Side-chain chemistry of a minibinder against a sigma-70 factor

A surface that mixes hydrocarbon with charge poses a difficult problem, because a binder must cover the nonpolar groups without stranding charged ones away from water. This site on the DNA-directed RNA polymerase sigma-70 factor from Actinomycetes is such a surface, with leucines and valines lying among arginines. All structures described here are computational predictions, and each outcome is calculated from the modelled interface rather than measured.

Target sequence: MTAGVAGPATDAELAAGLAARPELFAVVHDRYFRDIFRYAAGRLDAQTAEDIAAETFLTAYDQRDRFDPARGGLRPWLFGIATNLIARHRRKEARHYAALARVVPERDAEGPENRVLTSVAAQRMRPRLVQAMALLTPGERDVVLLVALGRLGYQEVAEALGISAGTVGSRLSRARAKLHDVLDPEAFHG

Starting 64-residue minibinder: LKIPISLEDFLKIFKKLTPEEQAEVGDELEKIYTEELYKGNLDPEEREFLFFFLIIYDVFFKPQ

Predicted starting complex, target first:
Amino acid sequence: MTAGVAGPATDAELAAGLAARPELFAVVHDRYFRDIFRYAAGRLDAQTAEDIAAETFLTAYDQRDRFDPARGGLRPWLFGIATNLIARHRRKEARHYAALARVVPERDAEGPENRVLTSVAAQRMRPRLVQAMALLTPGERDVVLLVALGRLGYQEVAEALGISAGTVGSRLSRARAKLHDVLDPEAFHG
Amino acid sequence: LKIPISLEDFLKIFKKLTPEEQAEVGDELEKIYTEELYKGNLDPEEREFLFFFLIIYDVFFKPQ
Repeated sequence: MTAGVAGPATDAELAAGLAARPELFAVVHDRYFRDIFRYAAGRLDAQTAEDIAAETFLTAYDQRDRFDPARGGLRPWLFGIATNLIARHRRKEARHYAALARVVPERDAEGPENRVLTSVAAQRMRPRLVQAMALLTPGERDVVLLVALGRLGYQEVAEALGISAGTVGSRLSRARAKLHDVLDPEAFHG
Repeated sequence: LKIPISLEDFLKIFKKLTPEEQAEVGDELEKIYTEELYKGNLDPEEREFLFFFLIIYDVFFKPQ
């Protein structure tokens, strides 16, 4: 067996060998760690996100015998673990979104009229985005962020969350409606 | 990383791009977000901009 000598192992090869060959887990970690960290860091502060990413891979390693490649892909499996771990931190997640919106540079607020109009527009966009995130249900937020930050397709999101593809679609549709209602529609669809 | 315009103004420009150009910009901003976030190099304004851009792009602009 000289597989992988000519190129990197595919996800199918990793998934098929993961239970029997624990050394393949280093490849899994190297391939997915930054993606998992990026996803967690979009939802939590950087230190908690680093802990979540590390715990995701520890959990995946401990549960590698339970992974069934016939039932789903490696990527959605890892993101499912990460999502469950993030769910333990609901208050930190809410604070993270609020912190993203509160960055207001200390600037001369009495500038020209153009400056006042620009400031109002910036204030409308930022707090509206945080409001939109707060209006999402946890399930809607999971779907949106798995698509946007996890780069999962709808079927992969379904696998990650253990729900039907139809439920993924309906949650995304409701999330789009909430985001649209809160955001300035002309900014996106002029 | 410098973000010289507001997210709102950037999105006005972005929506006028072709789908191919949108994908190129989206991919590049995704790479930047991932790399600079991992390094701890994003200030709060840069982090907010990239986070919300990626949500808006993937929810409203990215095909299927």

The binder meets the target mainly through its third helix, with support from the other two. Each variant is compared with the parent, meaning the best design up to that point.

The first variant carries E45->Q in helix 3, and predicted affinity is essentially unchanged. Binder E45 has no stable partner, whereas the neutral glutamine rests against target V103. That contact brings no evident benefit, and the starting design remains the parent.

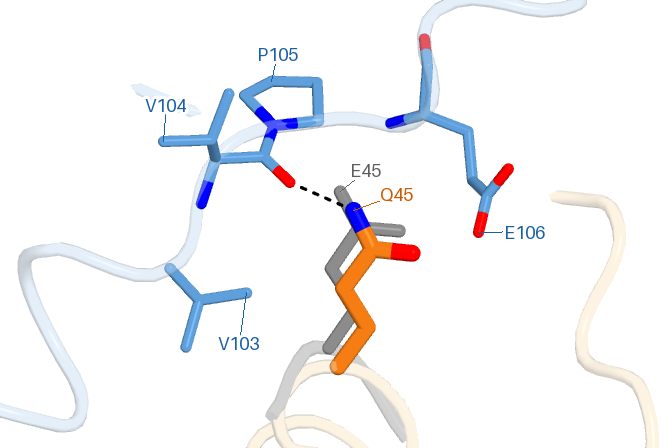
Binder E45->Q near target V103 and P105, with the old side chain in gray, the new one in orange and target residues in blue. Here and below, any dashes link polar atoms that lie close in one sampled model; the description keeps to bonds found in a majority of the models.

With E30->M in helix 2, the modelled interaction gets stronger. The glutamate forms salt bridges with target R38 and R151. Methionine gives these up but still lies against both arginines, and binder D27 now pairs with target R151. A plausible reading is that methionine suits the hydrocarbon stems of the arginines and costs less to remove from water, while a neighbour supplies the countercharge. This variant becomes the parent.

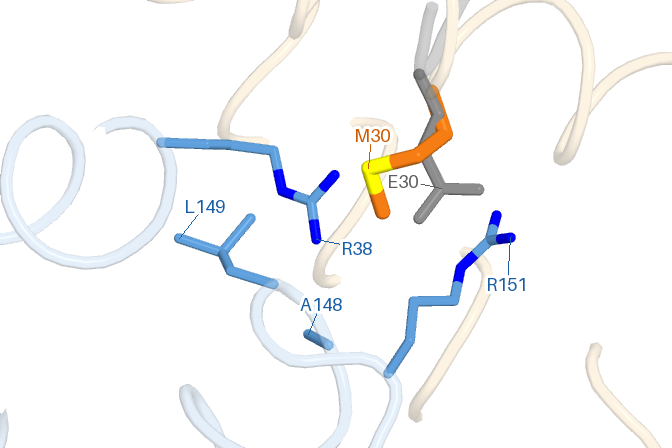
Binder E30->M beside target R38, A148, L149 and R151.

The loop substitution T18->S is predicted to be harmless. Neither side chain engages the target steadily, and contacts gained elsewhere, including binder E45 with target P105, make no appreciable difference. The parent keeps T18.

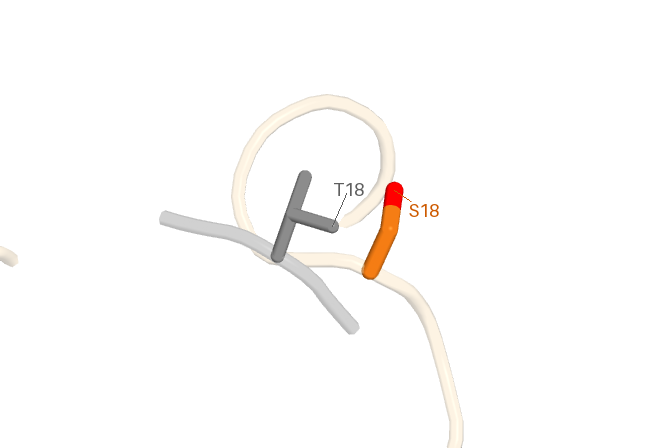
Binder T18->S, with no target residue near enough to draw.

Predicted affinity falls when E35->Y in helix 2 is combined with R47->N and F60->M in helix 3. Tyrosine loses the glutamate's salt bridge to target R34, and the short asparagine loses the arginine's hydrogen bond to the backbone of target A41. Methionine meets target L179, H180 and L183 as phenylalanine does. The lost polar links offer a likely explanation, but the three effects cannot be separated, and none of the substitutions is retained.

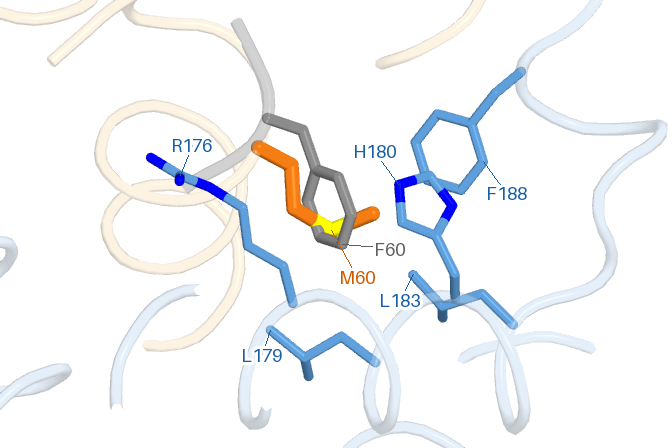
Binder F60->M among target R176, L179, H180 and L183.

D58->A, in helix 3, is predicted to be helpful. Both residues sit against target V147 and A148, whose nonpolar side chains offer a carboxylate no compensation for lost water. Alanine probably keeps the fit while avoiding that penalty. Binder Q64 also trades a hydrogen bond to target R176 for contact with target Y154. A58 joins M30 in the parent.

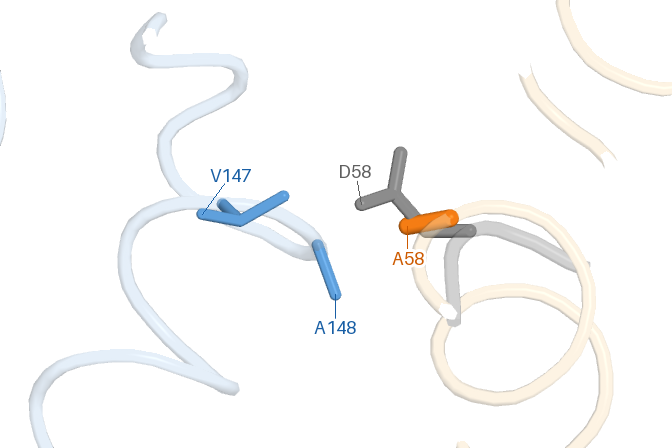
Binder D58->A next to target V147 and A148.

E48->A in helix 3 leaves the modelled interaction about as strong as before. The salt bridge to target R126 disappears, and alanine instead touches target L100 and V103. Nearby, binder F52 gains target L100 and A101, while binder F51 and L54 lose target L145 and L149, respectively. These shifts may cancel, and the parent stands.

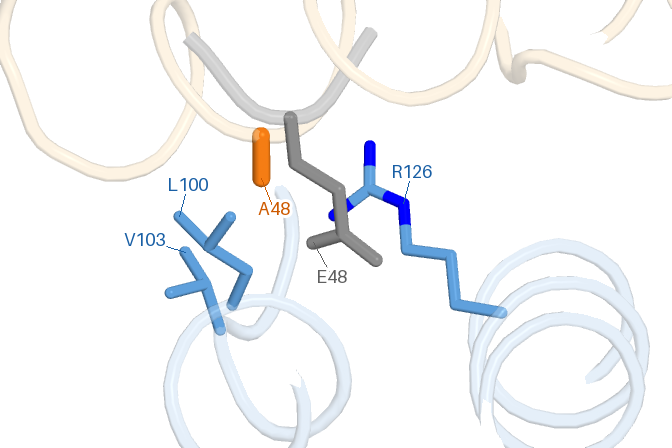
Binder E48->A with target L100, V103 and R126.

For the variant combining D9->E in helix 1 with F52->Y and A58->D in helix 3, predicted affinity falls sharply. Binder position 9 has no lasting contact in either form. Binder F52 reaches target L129, V130 and M133, but tyrosine keeps only L129, perhaps because its hydroxyl is poorly suited to that oily patch. The restored aspartate loses target V147, although it gains a salt bridge and a backbone hydrogen bond to target R176. Its earlier comparison with alanine suggests that it contributes to the decline, but its share is unknown. The set is dropped.

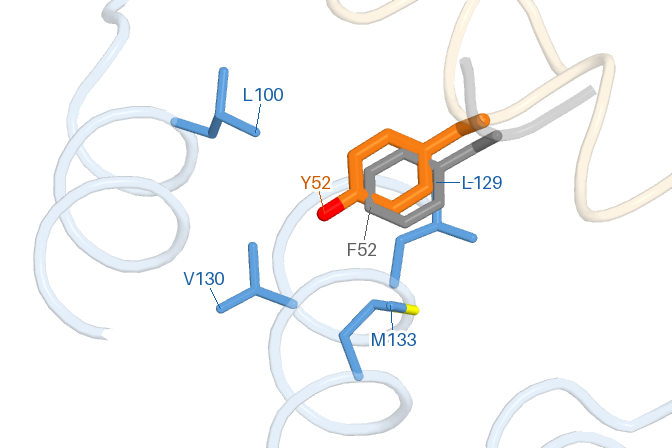
Binder F52->Y among target L100, L129, V130 and M133.

When E24->K and Y38->L in helix 2 accompany V59->L in helix 3, predicted affinity rises. Binder position 24 remains without a steady partner. Binder L38 stays against target R34 and exchanges target F33 for F37. At binder position 59, the longer leucine shifts its side-chain contact from target R176 and L179 to V144, preserving the backbone hydrogen bond to R176. Elsewhere, binder R47 adds a hydrogen bond to the backbone of target L44, and binder A58 loses target V147. Better nonpolar fit may be responsible, though no substitution is isolated. All three pass into the parent.

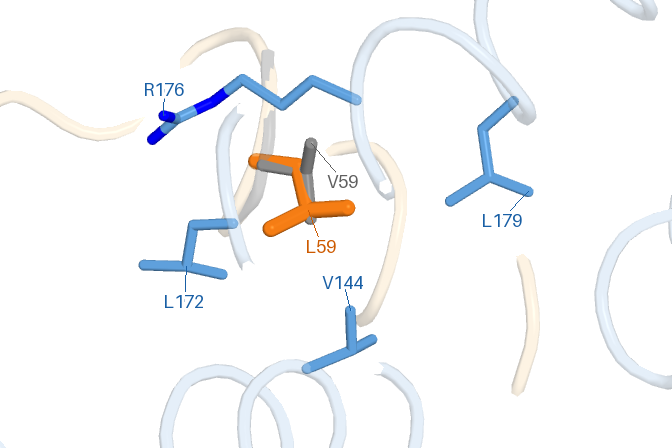
Binder V59->L with target V144, L172, R176 and L179.

E45->D has little effect on predicted affinity. The glutamate only grazes target R126, whereas aspartate forms a salt bridge with it. An exposed ion pair competes with hydration, which may explain the lack of gain. The parent retains E45.

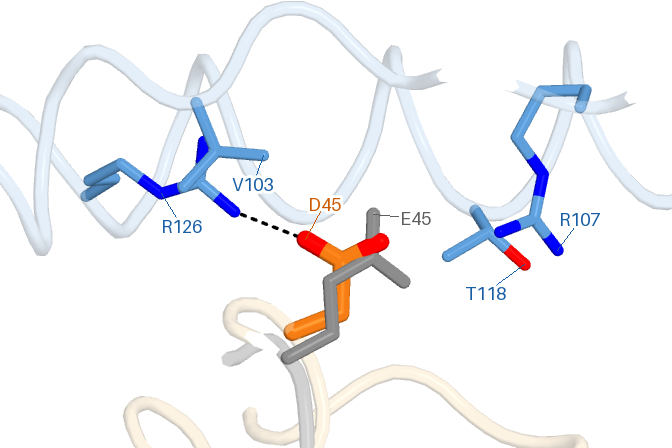
Binder E45->D near target V103, R107, T118 and R126.

L7->H and K15->N in helix 1, together with L38->K, make the modelled interaction much weaker. Histidine loses the leucine's contact with target M125, and binder L11 parts from that methionine too. Binder K15 lies against target F188, but asparagine merely brushes the end of the target chain. Binder K38 touches target F33 and F37 and leaves target R34, whose positive charge may repel it. Loosening of helix 1 is another reasonable cause, although the loss belongs to the whole set, which is discarded.

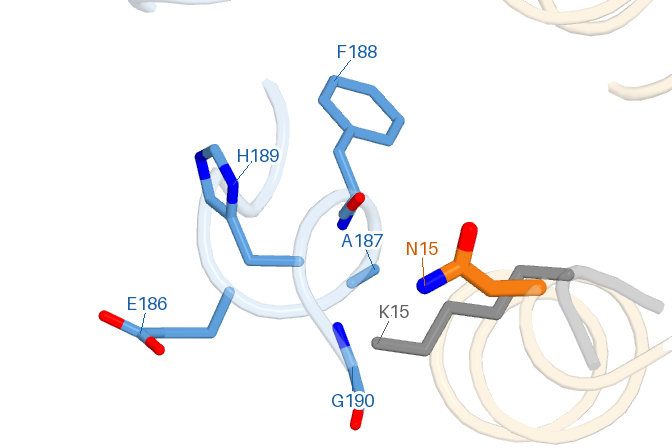
Binder K15->N beside target A187, F188, H189 and G190.

On its own, D9->E is predicted to be neutral. Neither acid holds a target contact, and binder E8 moves away from the like charge of target D184 without evident benefit. The substitution is not kept, but it suggests that the earlier sharp decline involving it stems from F52->Y, A58->D or both.

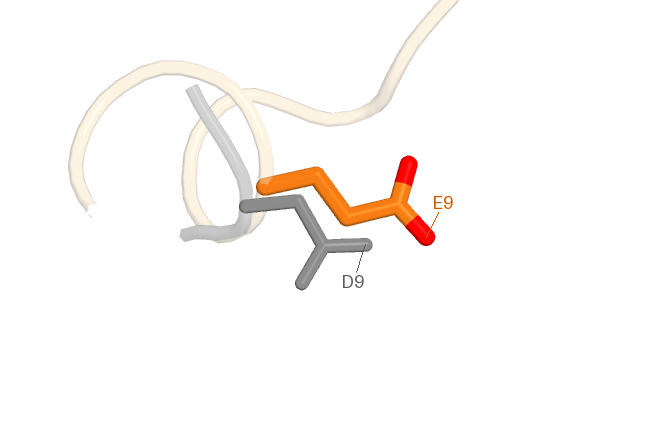
Binder D9->E, with no target residue within drawing distance.

Predicted affinity holds roughly level with E48->W. Tryptophan meets target L100 and R126, as the parent's glutamate does. Binder E45 gains a salt bridge to target R126 and binder F51 reaches target M133, while binder R47 loses its hydrogen bond to target L44. The larger ring appears to offer no net advantage, so E48 stays.

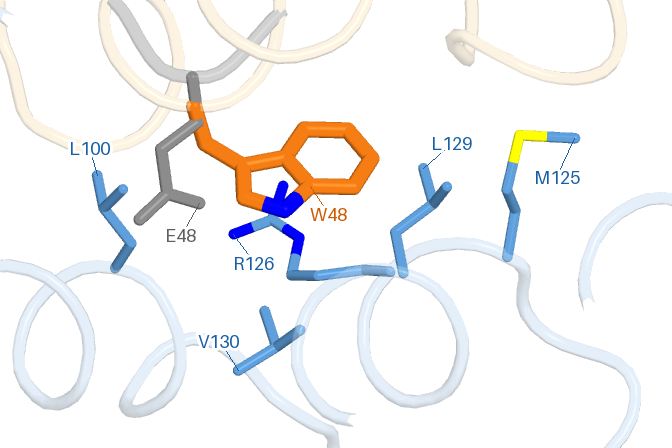
Binder E48->W near target L100, M125, R126 and L129.

The modelled interaction is similarly indifferent to E45->S. Serine gives up the glutamate's glancing approach to target R126, and binder I55 picks up target V144. Binder position 45 seems to contribute little with any residue tried, and the parent is unchanged.

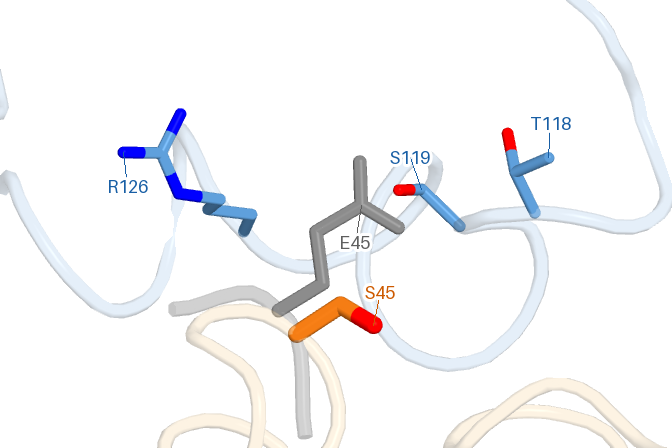
Binder E45->S with target T118, S119 and R126.

The helix 3 combination of R47->T, L54->M and L59->Q is predicted to be harmful. Threonine loses the arginine's hydrogen bonds to the backbone of target A41 and L44, while methionine preserves the contact with target L149. Glutamine keeps the backbone hydrogen bond to target R176 but no longer meets target V144, a poor partner for an amide. Either loss could account for the result, and the set is not carried forward.

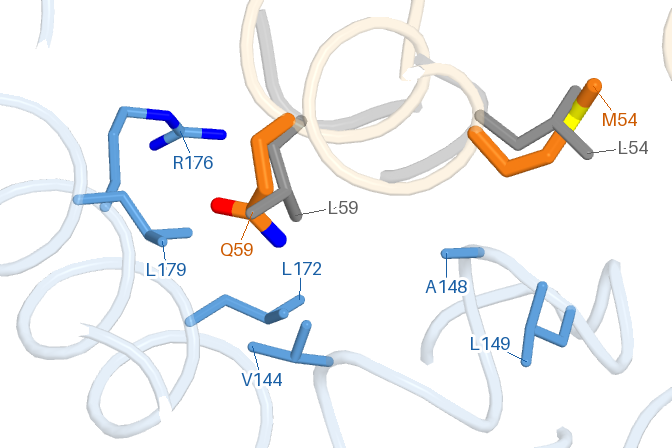
Binder L59->Q and L54->M among target V144, A148, L149 and R176.

K15->Y leaves predicted affinity about where it is. Contact moves from target F188 to A187, and binder L37 and F51 gain target R38 and M133, respectively. The ring may simply stand in for the hydrocarbon portion of lysine. The parent keeps K15.

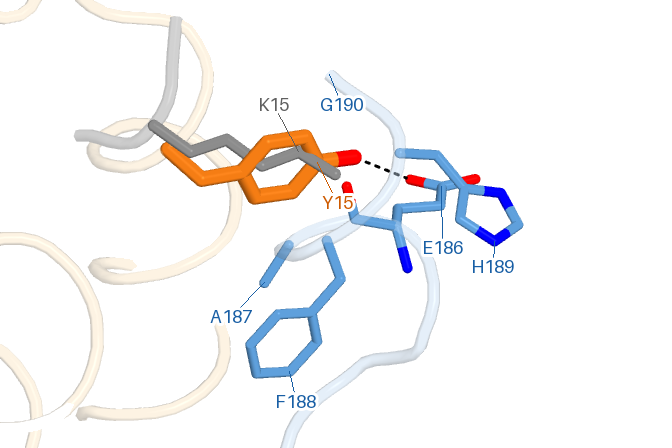
Binder K15->Y beside target E186, A187, F188 and H189.

The best design overall carries E24->K, E30->M, Y38->L, D58->A and V59->L. Its modelled interaction is far stronger than that of the start, and its interface is predicted with confidence.

Final sequence: LKIPISLEDFLKIFKKLTPEEQAKVGDELMKIYTEELLKGNLDPEEREFLFFFLIIYALFFKPQ

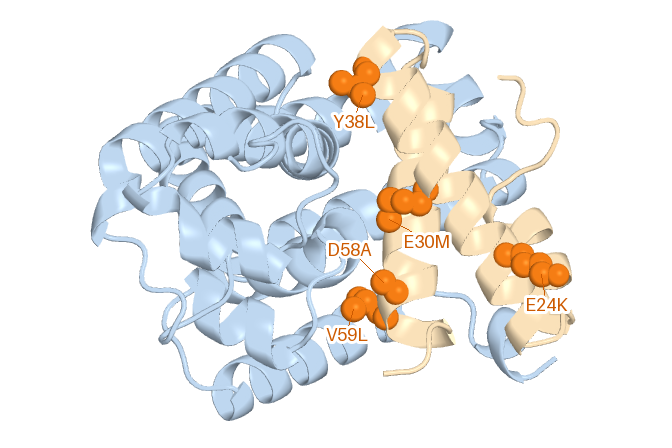
The whole final complex, with the target in pale blue, the binder in pale orange and side chains that differ from the start as orange spheres.

The predictions favor a binder with a largely nonpolar face on helix 3. Binder F51, F52, L54, I55 and I56 cover the target surface around L129, M133, L145 and L149, while binder F60 and F61 extend it toward target L179 and F188. The clearest preferences, each supported by a single substitution, are a small uncharged residue at binder position 58, against target A148, and methionine at binder position 30, against target R38 and R151 with binder D27 as a countercharge.

Evidence from combined substitutions is less direct. It favors leucine at binder positions 7, 38 and 59, phenylalanine at 52, and arginine at 47 to reach the target backbone. Binder positions 9, 18, 45 and 48 tolerate the replacements tried, and position 15 accepts lysine or tyrosine. The predictions argue against introducing polar or charged groups at the nonpolar contacts, against shortening binder R47, and against assuming that an extra salt bridge will improve the design.